# Shaping a minibinder against a hemerythrin-like protein

The target is a hemerythrin-like domain-containing protein from Rhodospirillales. The site is a largely helical surface where aliphatic side chains lie among serines and charged residues.

Target sequence: MGAITWRRQLSVGQPAIDDDHKHLIEYLNELDAALAAPRFQPVRVAKILVKLLEYTKEHFAREERIMQIVRYPKFEEHVAMHRAAVKMVSELSNRFSIEPTHENAEKLYKFTADWLVRHIILMDTQLTPYVRGVWA

Starting minibinder, 89 residues: SKLILSFIITILFSAAAAVDDPDDKEELKKFIKRVLRSMNPDDFRFFLRFYRRYLRERRRRLPSREGRRQFRRIVEIFGEVIKEVMSEQ

Computed backbone of the complex, before any changes:
């Protein structure tokens, strides 16, 4: 596991979406740091997970609204990817809530970090031609 | 959808069950208050229904001494926080 570094390749070119992605990466890096601590800190991990989930909810709403405004042709496919991620994160979060171990927190972090980076690179960057010149 | 909200709530229950240091407990109470205060009225009503259901189901499924201690910590922390949040409204 390692910290995620913001790179220009992650930019969608829309300020609100890019800012959201930077914040999500910051929460994931916070979680990575918490999981690297010498002693497992389940309360610290839980608080970071709640902040990440709260922000993810707001981010998906903003991104989906922007997609509607610009009439993004792959809107339904993109929303389905968001819903699938929420379902998987929900399953992993439930496992952590039942058994709050380092292993279960690690699985949740790994899935979320891998999913976010792939989703930005493969799906969100397709928004760029539609969102250029669209402010907020 | 209330799906993300239900997972936020269950994560907070897990944190409450796990907390044993008094300073961490006070910080967790402040954190939970912030989360509950951020909810719109529909989300808060959902939280209360979810909490009541959780208490009923947990009481029925607490065979171990550790499980009973965890349940008591959750009830203590959330009971206090809910009382404070509701008194502000």

All structures and outcomes here come from computational prediction, and none has been measured. Each variant is made from the template, meaning the best design so far, and compared with it. Mutations are always in the binder, and target residues are marked as such.

## Helices 1 and 2 around target Val50 and Val86

For p.Phe31Trp + p.Arg34Asp, the predicted effect is neutral. On binder helix 2, Phe31 lies against target Lys47, Val50 and Lys51, and the larger indole trades target Lys51 for Ala46. Asp34 gives up the salt bridge to target Glu54, while binder Glu27 gains one to target Lys47. Gains and losses may cancel, and the starting design remains the template.

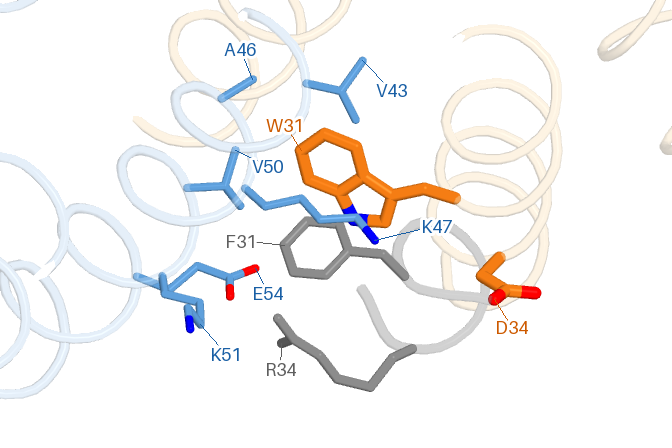
p.Phe31Trp + p.Arg34Asp beside target Lys47, Val50 and Glu54, with old side chains gray, new ones orange and target residues blue. These views use one predicted model apiece and draw its polar contacts as dashes; the text follows the consensus of the predictions, so the two can differ.

The variant p.Leu3Val + p.Glu27Gln is expected to make little difference and is set aside. Valine preserves the hydrophobic contact between the start of helix 1 and target Val86. Position 27 only grazes target Lys47, charged or not.

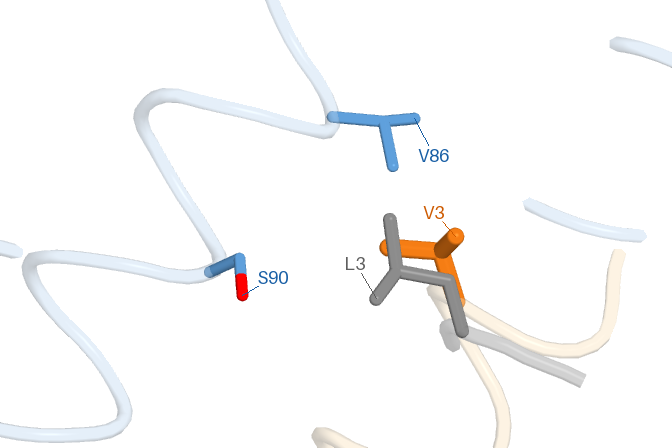
p.Leu3Val near target Val86 and Ser90.

With p.Leu12Ile + p.Glu27Val, the predicted effect is strongly negative. Leu12, on helix 1, rests on target Val50, which isoleucine hardly reaches. Val27 only brushes target Val43 and Lys47. Both new residues are β-branched and may suit their helices poorly, but the small contact changes do not explain so large a drop.

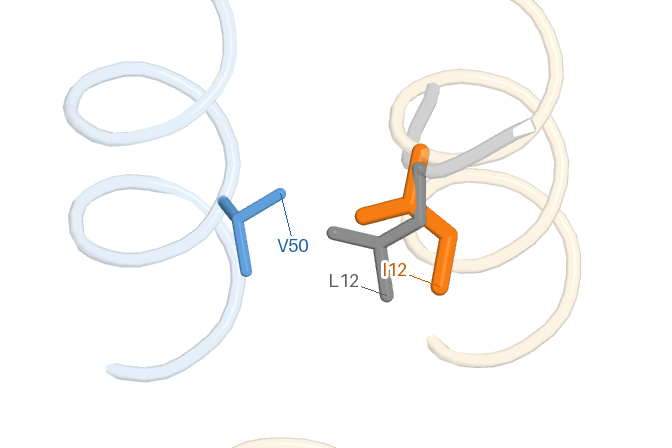
p.Leu12Ile beside target Val50.

The pair p.Ile4Val + p.Leu28Lys is expected to hurt greatly. In the template, Ile4 meets target Leu53, Lys57 and Val86, and Leu28 covers target Val43. The variant cannot be placed reliably, so its contacts are unknown. Shortening one hydrophobic side chain and bringing a charge to a nonpolar contact are both plausible costs.

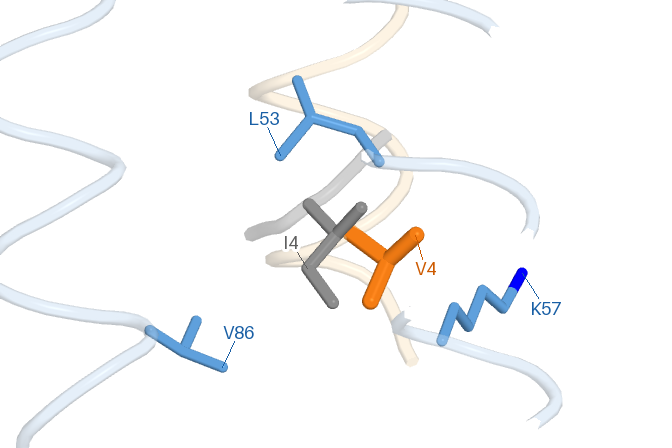
p.Ile4Val, laid onto the template's pose, with target Leu53, Lys57 and Val86.

Combining p.Leu12Trp + p.Phe31Leu has a large negative predicted effect. Despite its size, Trp12 scarcely meets target Val50, and Leu31 keeps only a glancing contact with target Lys47. The salt bridges from binder Arg34 and Asp43 to target Glu54 and Lys57 also vanish, suggesting that the binder sits differently.

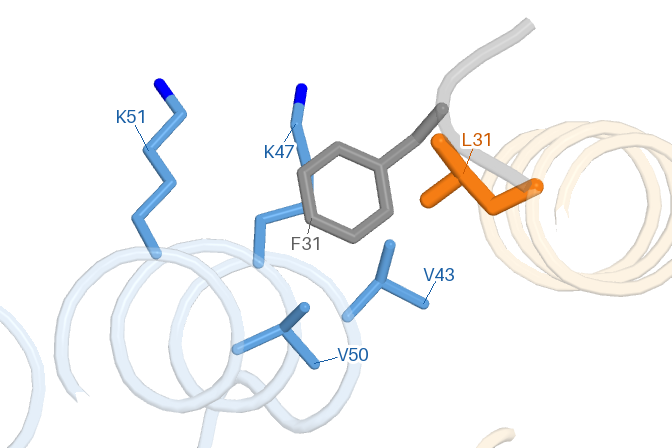
p.Phe31Leu among target Val43, Lys47, Val50 and Lys51.

For p.Phe7Tyr + p.Leu12Tyr, the predicted effect is again strongly negative. The original residues contact target Ser90 and Val50, respectively, but the variant's placement is too uncertain to read. Each replacement of Leu12 has accompanied a steep decline, which hints that leucine's shape matters, although none was made alone.

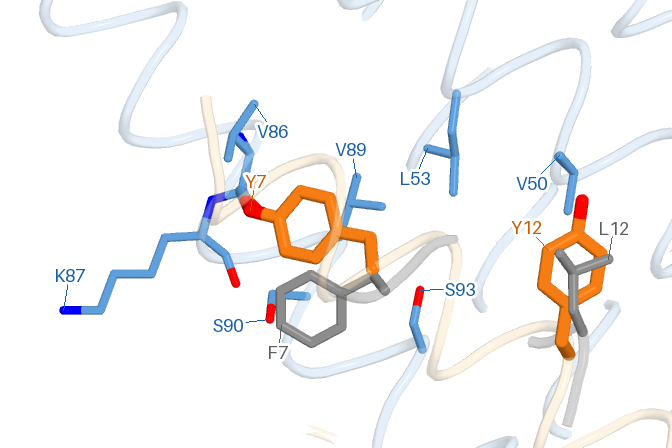
p.Phe7Tyr + p.Leu12Tyr with target Val50, Leu53, Val86 and Ser90.

The variant p.Leu3Ile + p.Ile8Val is expected to hurt. Ile3 still meets target Val86. Ile8 spans target Val50, Leu53 and Glu54, whereas valine, a carbon shorter, no longer reaches the glutamate. Looser packing here may be responsible, though position 3 could contribute.

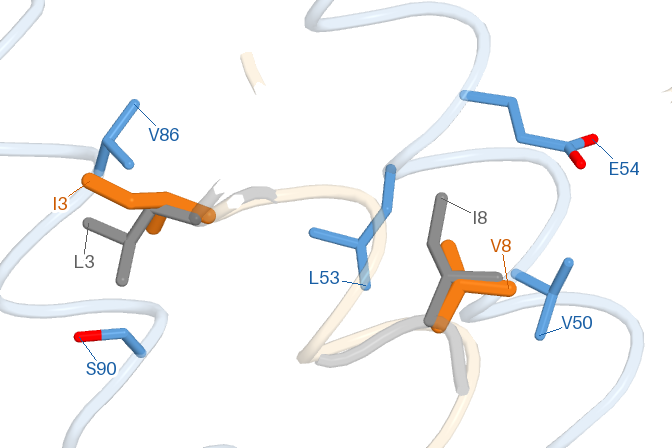
p.Leu3Ile + p.Ile8Val with target Val50, Leu53, Glu54 and Val86.

With p.Leu3Phe + p.Phe31Leu, the predicted effect is negative, so the starting design is still the template. Phe3 retains target Val86, while Leu31 holds target Lys47 and Val50 but loses Lys51. The Trp31 variant shed that same contact without penalty, so the missing aromatic surface is a likelier cause.

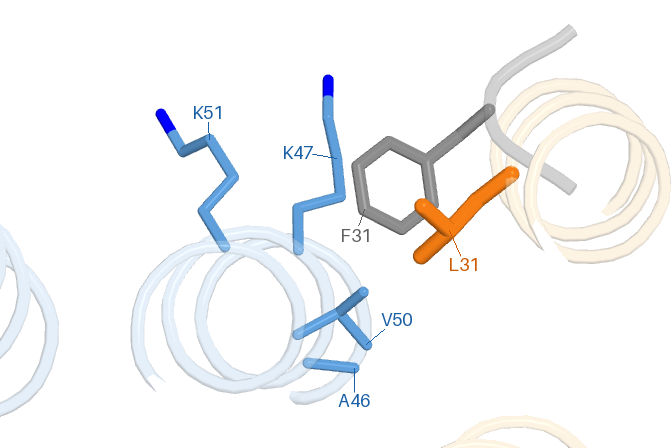
p.Phe31Leu beside target Ala46, Lys47, Val50 and Lys51.

## Helix 1 from target Leu53 to Ser97

The combination p.Ile4Met + p.Ser14Gly + p.Leu28Ala is expected to help, and it becomes the template. Met4 keeps target Leu53 and Lys57 but leaves Val86. Gly14 gives up a hydrogen bond to the backbone of target Ser97, and Ala28 largely withdraws from target Val43. Binder Glu27 now leans on that valine and pairs with target Lys47. A flexible methionine and smaller side chains may let the helices settle better, but no single mutation can be credited.

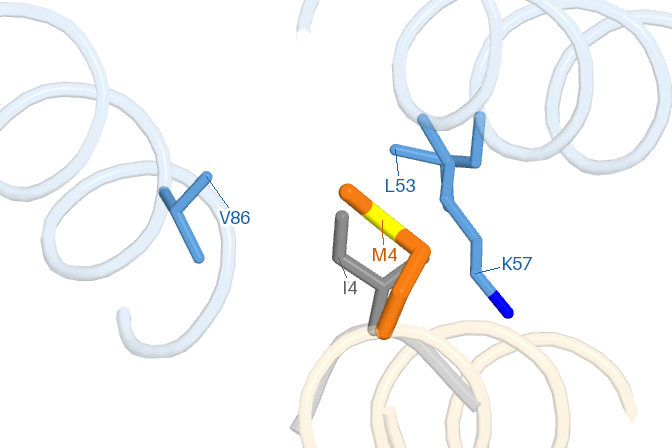
p.Ile4Met among target Leu53, Lys57 and Val86.

Adding p.Thr10Ser + p.Phe13Leu has a positive predicted effect, and both mutations are carried forward. Thr10 touches target Ser93 and Asn94, while serine keeps only the former. Position 13 stays marginal to target Ser97. Elsewhere, binder Phe7 gains target Leu53 and binder Tyr54 gains target Ser97, so trimming helix 1 may let other residues approach more closely.

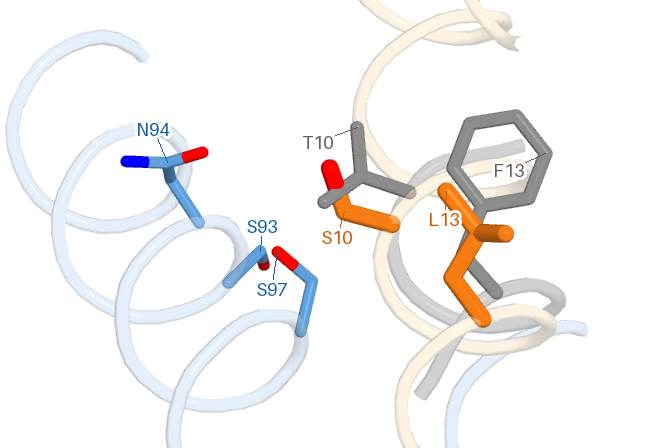
p.Thr10Ser + p.Phe13Leu near target Ser93, Asn94 and Ser97.

The pair p.Ala15Ser + p.Asp24Tyr is expected to hurt severely. Alanine and serine both lightly touch target Pro42, Ala46 and Phe96, a nonpolar setting that may suit a hydroxyl poorly. Tyr24, on helix 2, loses the salt bridge to target Arg39, although binder Asp21 takes it over. The contacts alone do not account for the size of the effect.

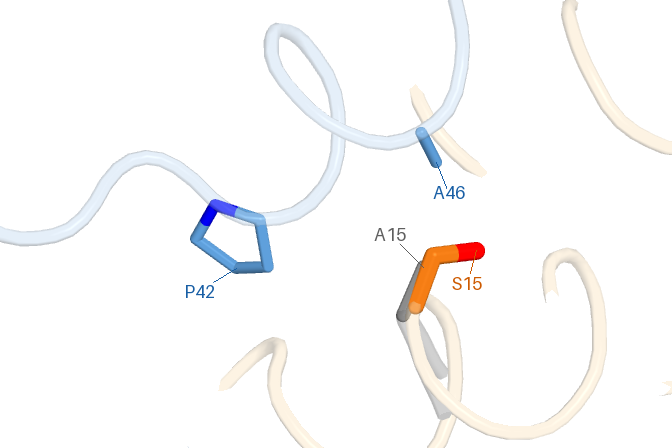
p.Ala15Ser beside target Pro42 and Ala46.

For p.Leu3Tyr + p.Gly14Val + p.Asp21Glu, the predicted effect is neutral, and the template stands. Tyr3 extends beyond target Val86 to Lys87 and Ser90, with a backbone hydrogen bond to that serine. Val14 settles on target Phe96, Ser97 and Pro100, which glycine only skims. Loop position 21 makes no lasting contact either way. Losses elsewhere, including binder Ile8 against target Val50, may offset the added packing.

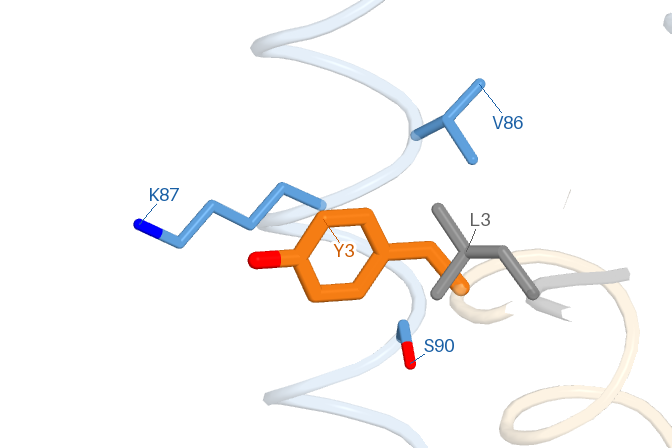
p.Leu3Tyr with target Val86, Lys87 and Ser90.

## Helix 3 and the edges of the site

With p.Leu3Gly + p.Met4Ser + p.Tyr54Pro, the predicted effect is strongly negative. Gly3 loses target Val86, and Ser4 keeps target Lys57 but not Leu53. On helix 3, Pro54 gives up the tyrosine's packing and hydrogen bond to the backbone of target Ser97. Glycine and proline also tend to destabilize helices, so folding may suffer along with the interface.

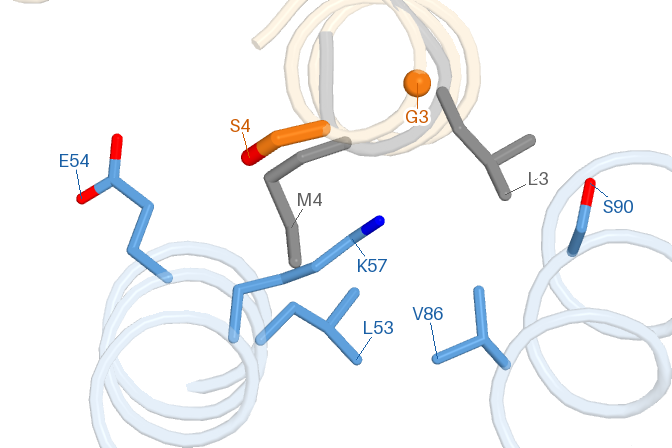
p.Leu3Gly + p.Met4Ser near target Leu53, Lys57 and Val86.

The variant p.Ala15Gly + p.Arg61Ile is expected to hurt. Gly15 stays in faint contact with target Pro42, Ala46 and Phe96. In a loop, Ile61 just grazes target Ile98, where arginine had no stable partner. Binder Phe7 loses target Leu53 and binder Phe31 loses target Ala46, perhaps because glycine loosens helix 1.

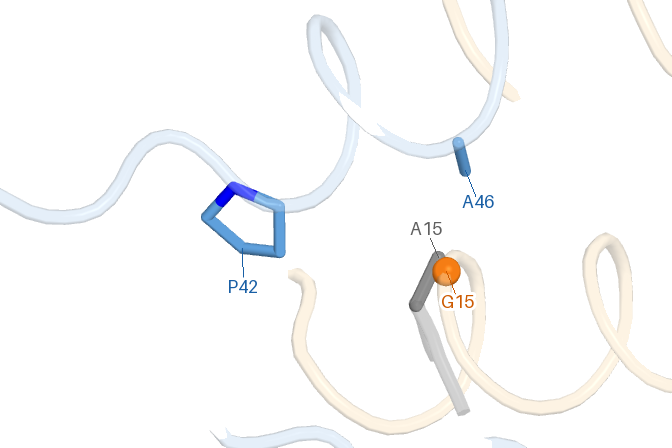
p.Ala15Gly beside target Pro42 and Ala46.

Introducing p.Asp24Lys + p.Arg34Val + p.Arg58Ala has a negative predicted effect. Lys24 replaces a salt bridge to target Arg39 with a like charge, while position 34 is disengaged before and after. Ala58 loses the arginine's packing on target Ile98 and its hydrogen bonds to the backbone of target Ser97 and Ile98. Either the charge reversal or this loss on helix 3 could explain the result.

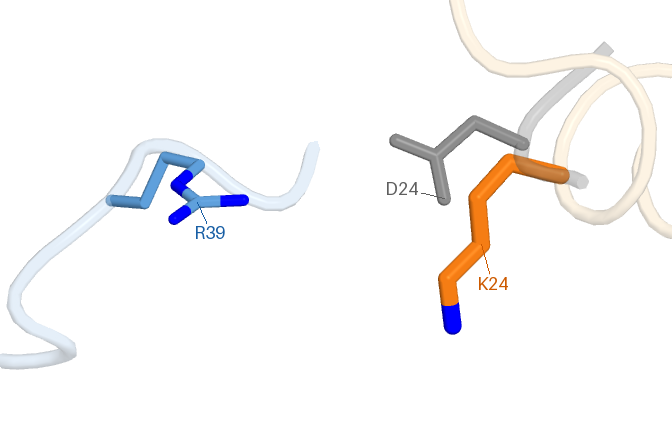
p.Asp24Lys near target Arg39.

## The faces opposite target Ser90 and Lys47

The pair p.Phe7Ala + p.Phe31Tyr is expected to help and is adopted. Phe7 contacts target Leu53, Val86, Val89 and Ser90, whereas alanine keeps only the serine. Tyr31 stays on target Lys47 and Val50 but leaves Ala46. Binder Leu3 gains target Lys87 and binder Ile11 gains target Leu108, suggesting that helix 1 sits closer without the bulky ring, though the two mutations cannot be separated. The bridge from binder Asp24 to target Arg39 disappears, so it seems dispensable.

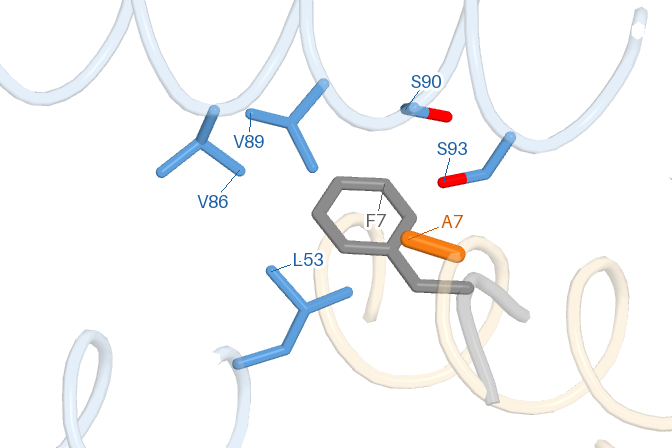
p.Phe7Ala among target Leu53, Val86, Val89, Ser90 and Ser93.

## The interface as a whole

The best design overall carries p.Ile4Met + p.Phe7Ala + p.Thr10Ser + p.Phe13Leu + p.Ser14Gly + p.Leu28Ala + p.Phe31Tyr. Relative to the start, the predicted effect is strongly positive, and the interface is modelled with confidence.

Final sequence: SKLMLSAIISILLGAAAAVDDPDDKEEAKKYIKRVLRSMNPDDFRFFLRFYRRYLRERRRRLPSREGRRQFRRIVEIFGEVIKEVMSEQ

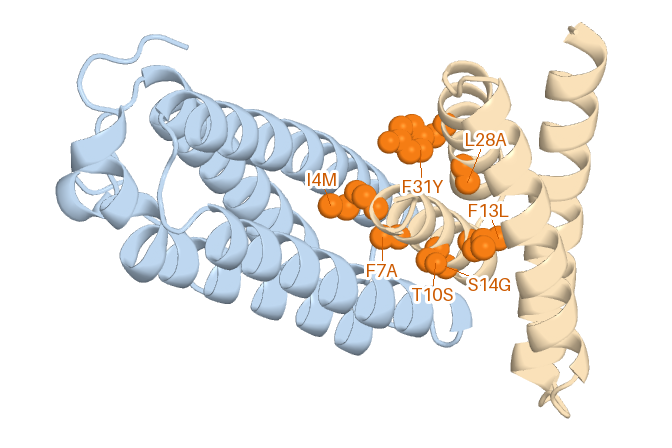
The final complex, with the target pale blue, the binder pale orange and side chains that differ from the start as orange spheres.

The predictions favor an aliphatic ridge on binder helix 1. Leu3 and Met4 cover target Val86 and its surroundings, Ile8 lies on target Val50 and Leu53, and Ile11 reaches target Ala46, Leu49, Leu53 and Leu108. Small residues fit alongside: Ala7 at target Ser90, Ser10 at target Ser93, and Ala18 at target Pro42 and Pro100. Positions 3 and 14 appear to tolerate a range of sizes.

On helix 2, the favored arrangement has an aromatic residue at position 31 over target Lys47 and Val50, with Glu27 pairing with that lysine. On helix 3, the long hydrogen-bond donors Tyr54 and Arg58 reach the target backbone around Ser97 and Ile98.

Because mutations always came in groups, the cautions are inferences. The predictions disfavor replacing Leu12 or Ala15, shortening position 4 or 8, placing lysine at 28 or leucine at 31, and removing the helix 3 donors. They favor a close-fitting hydrophobic ridge with small neighbors over simply adding bulk.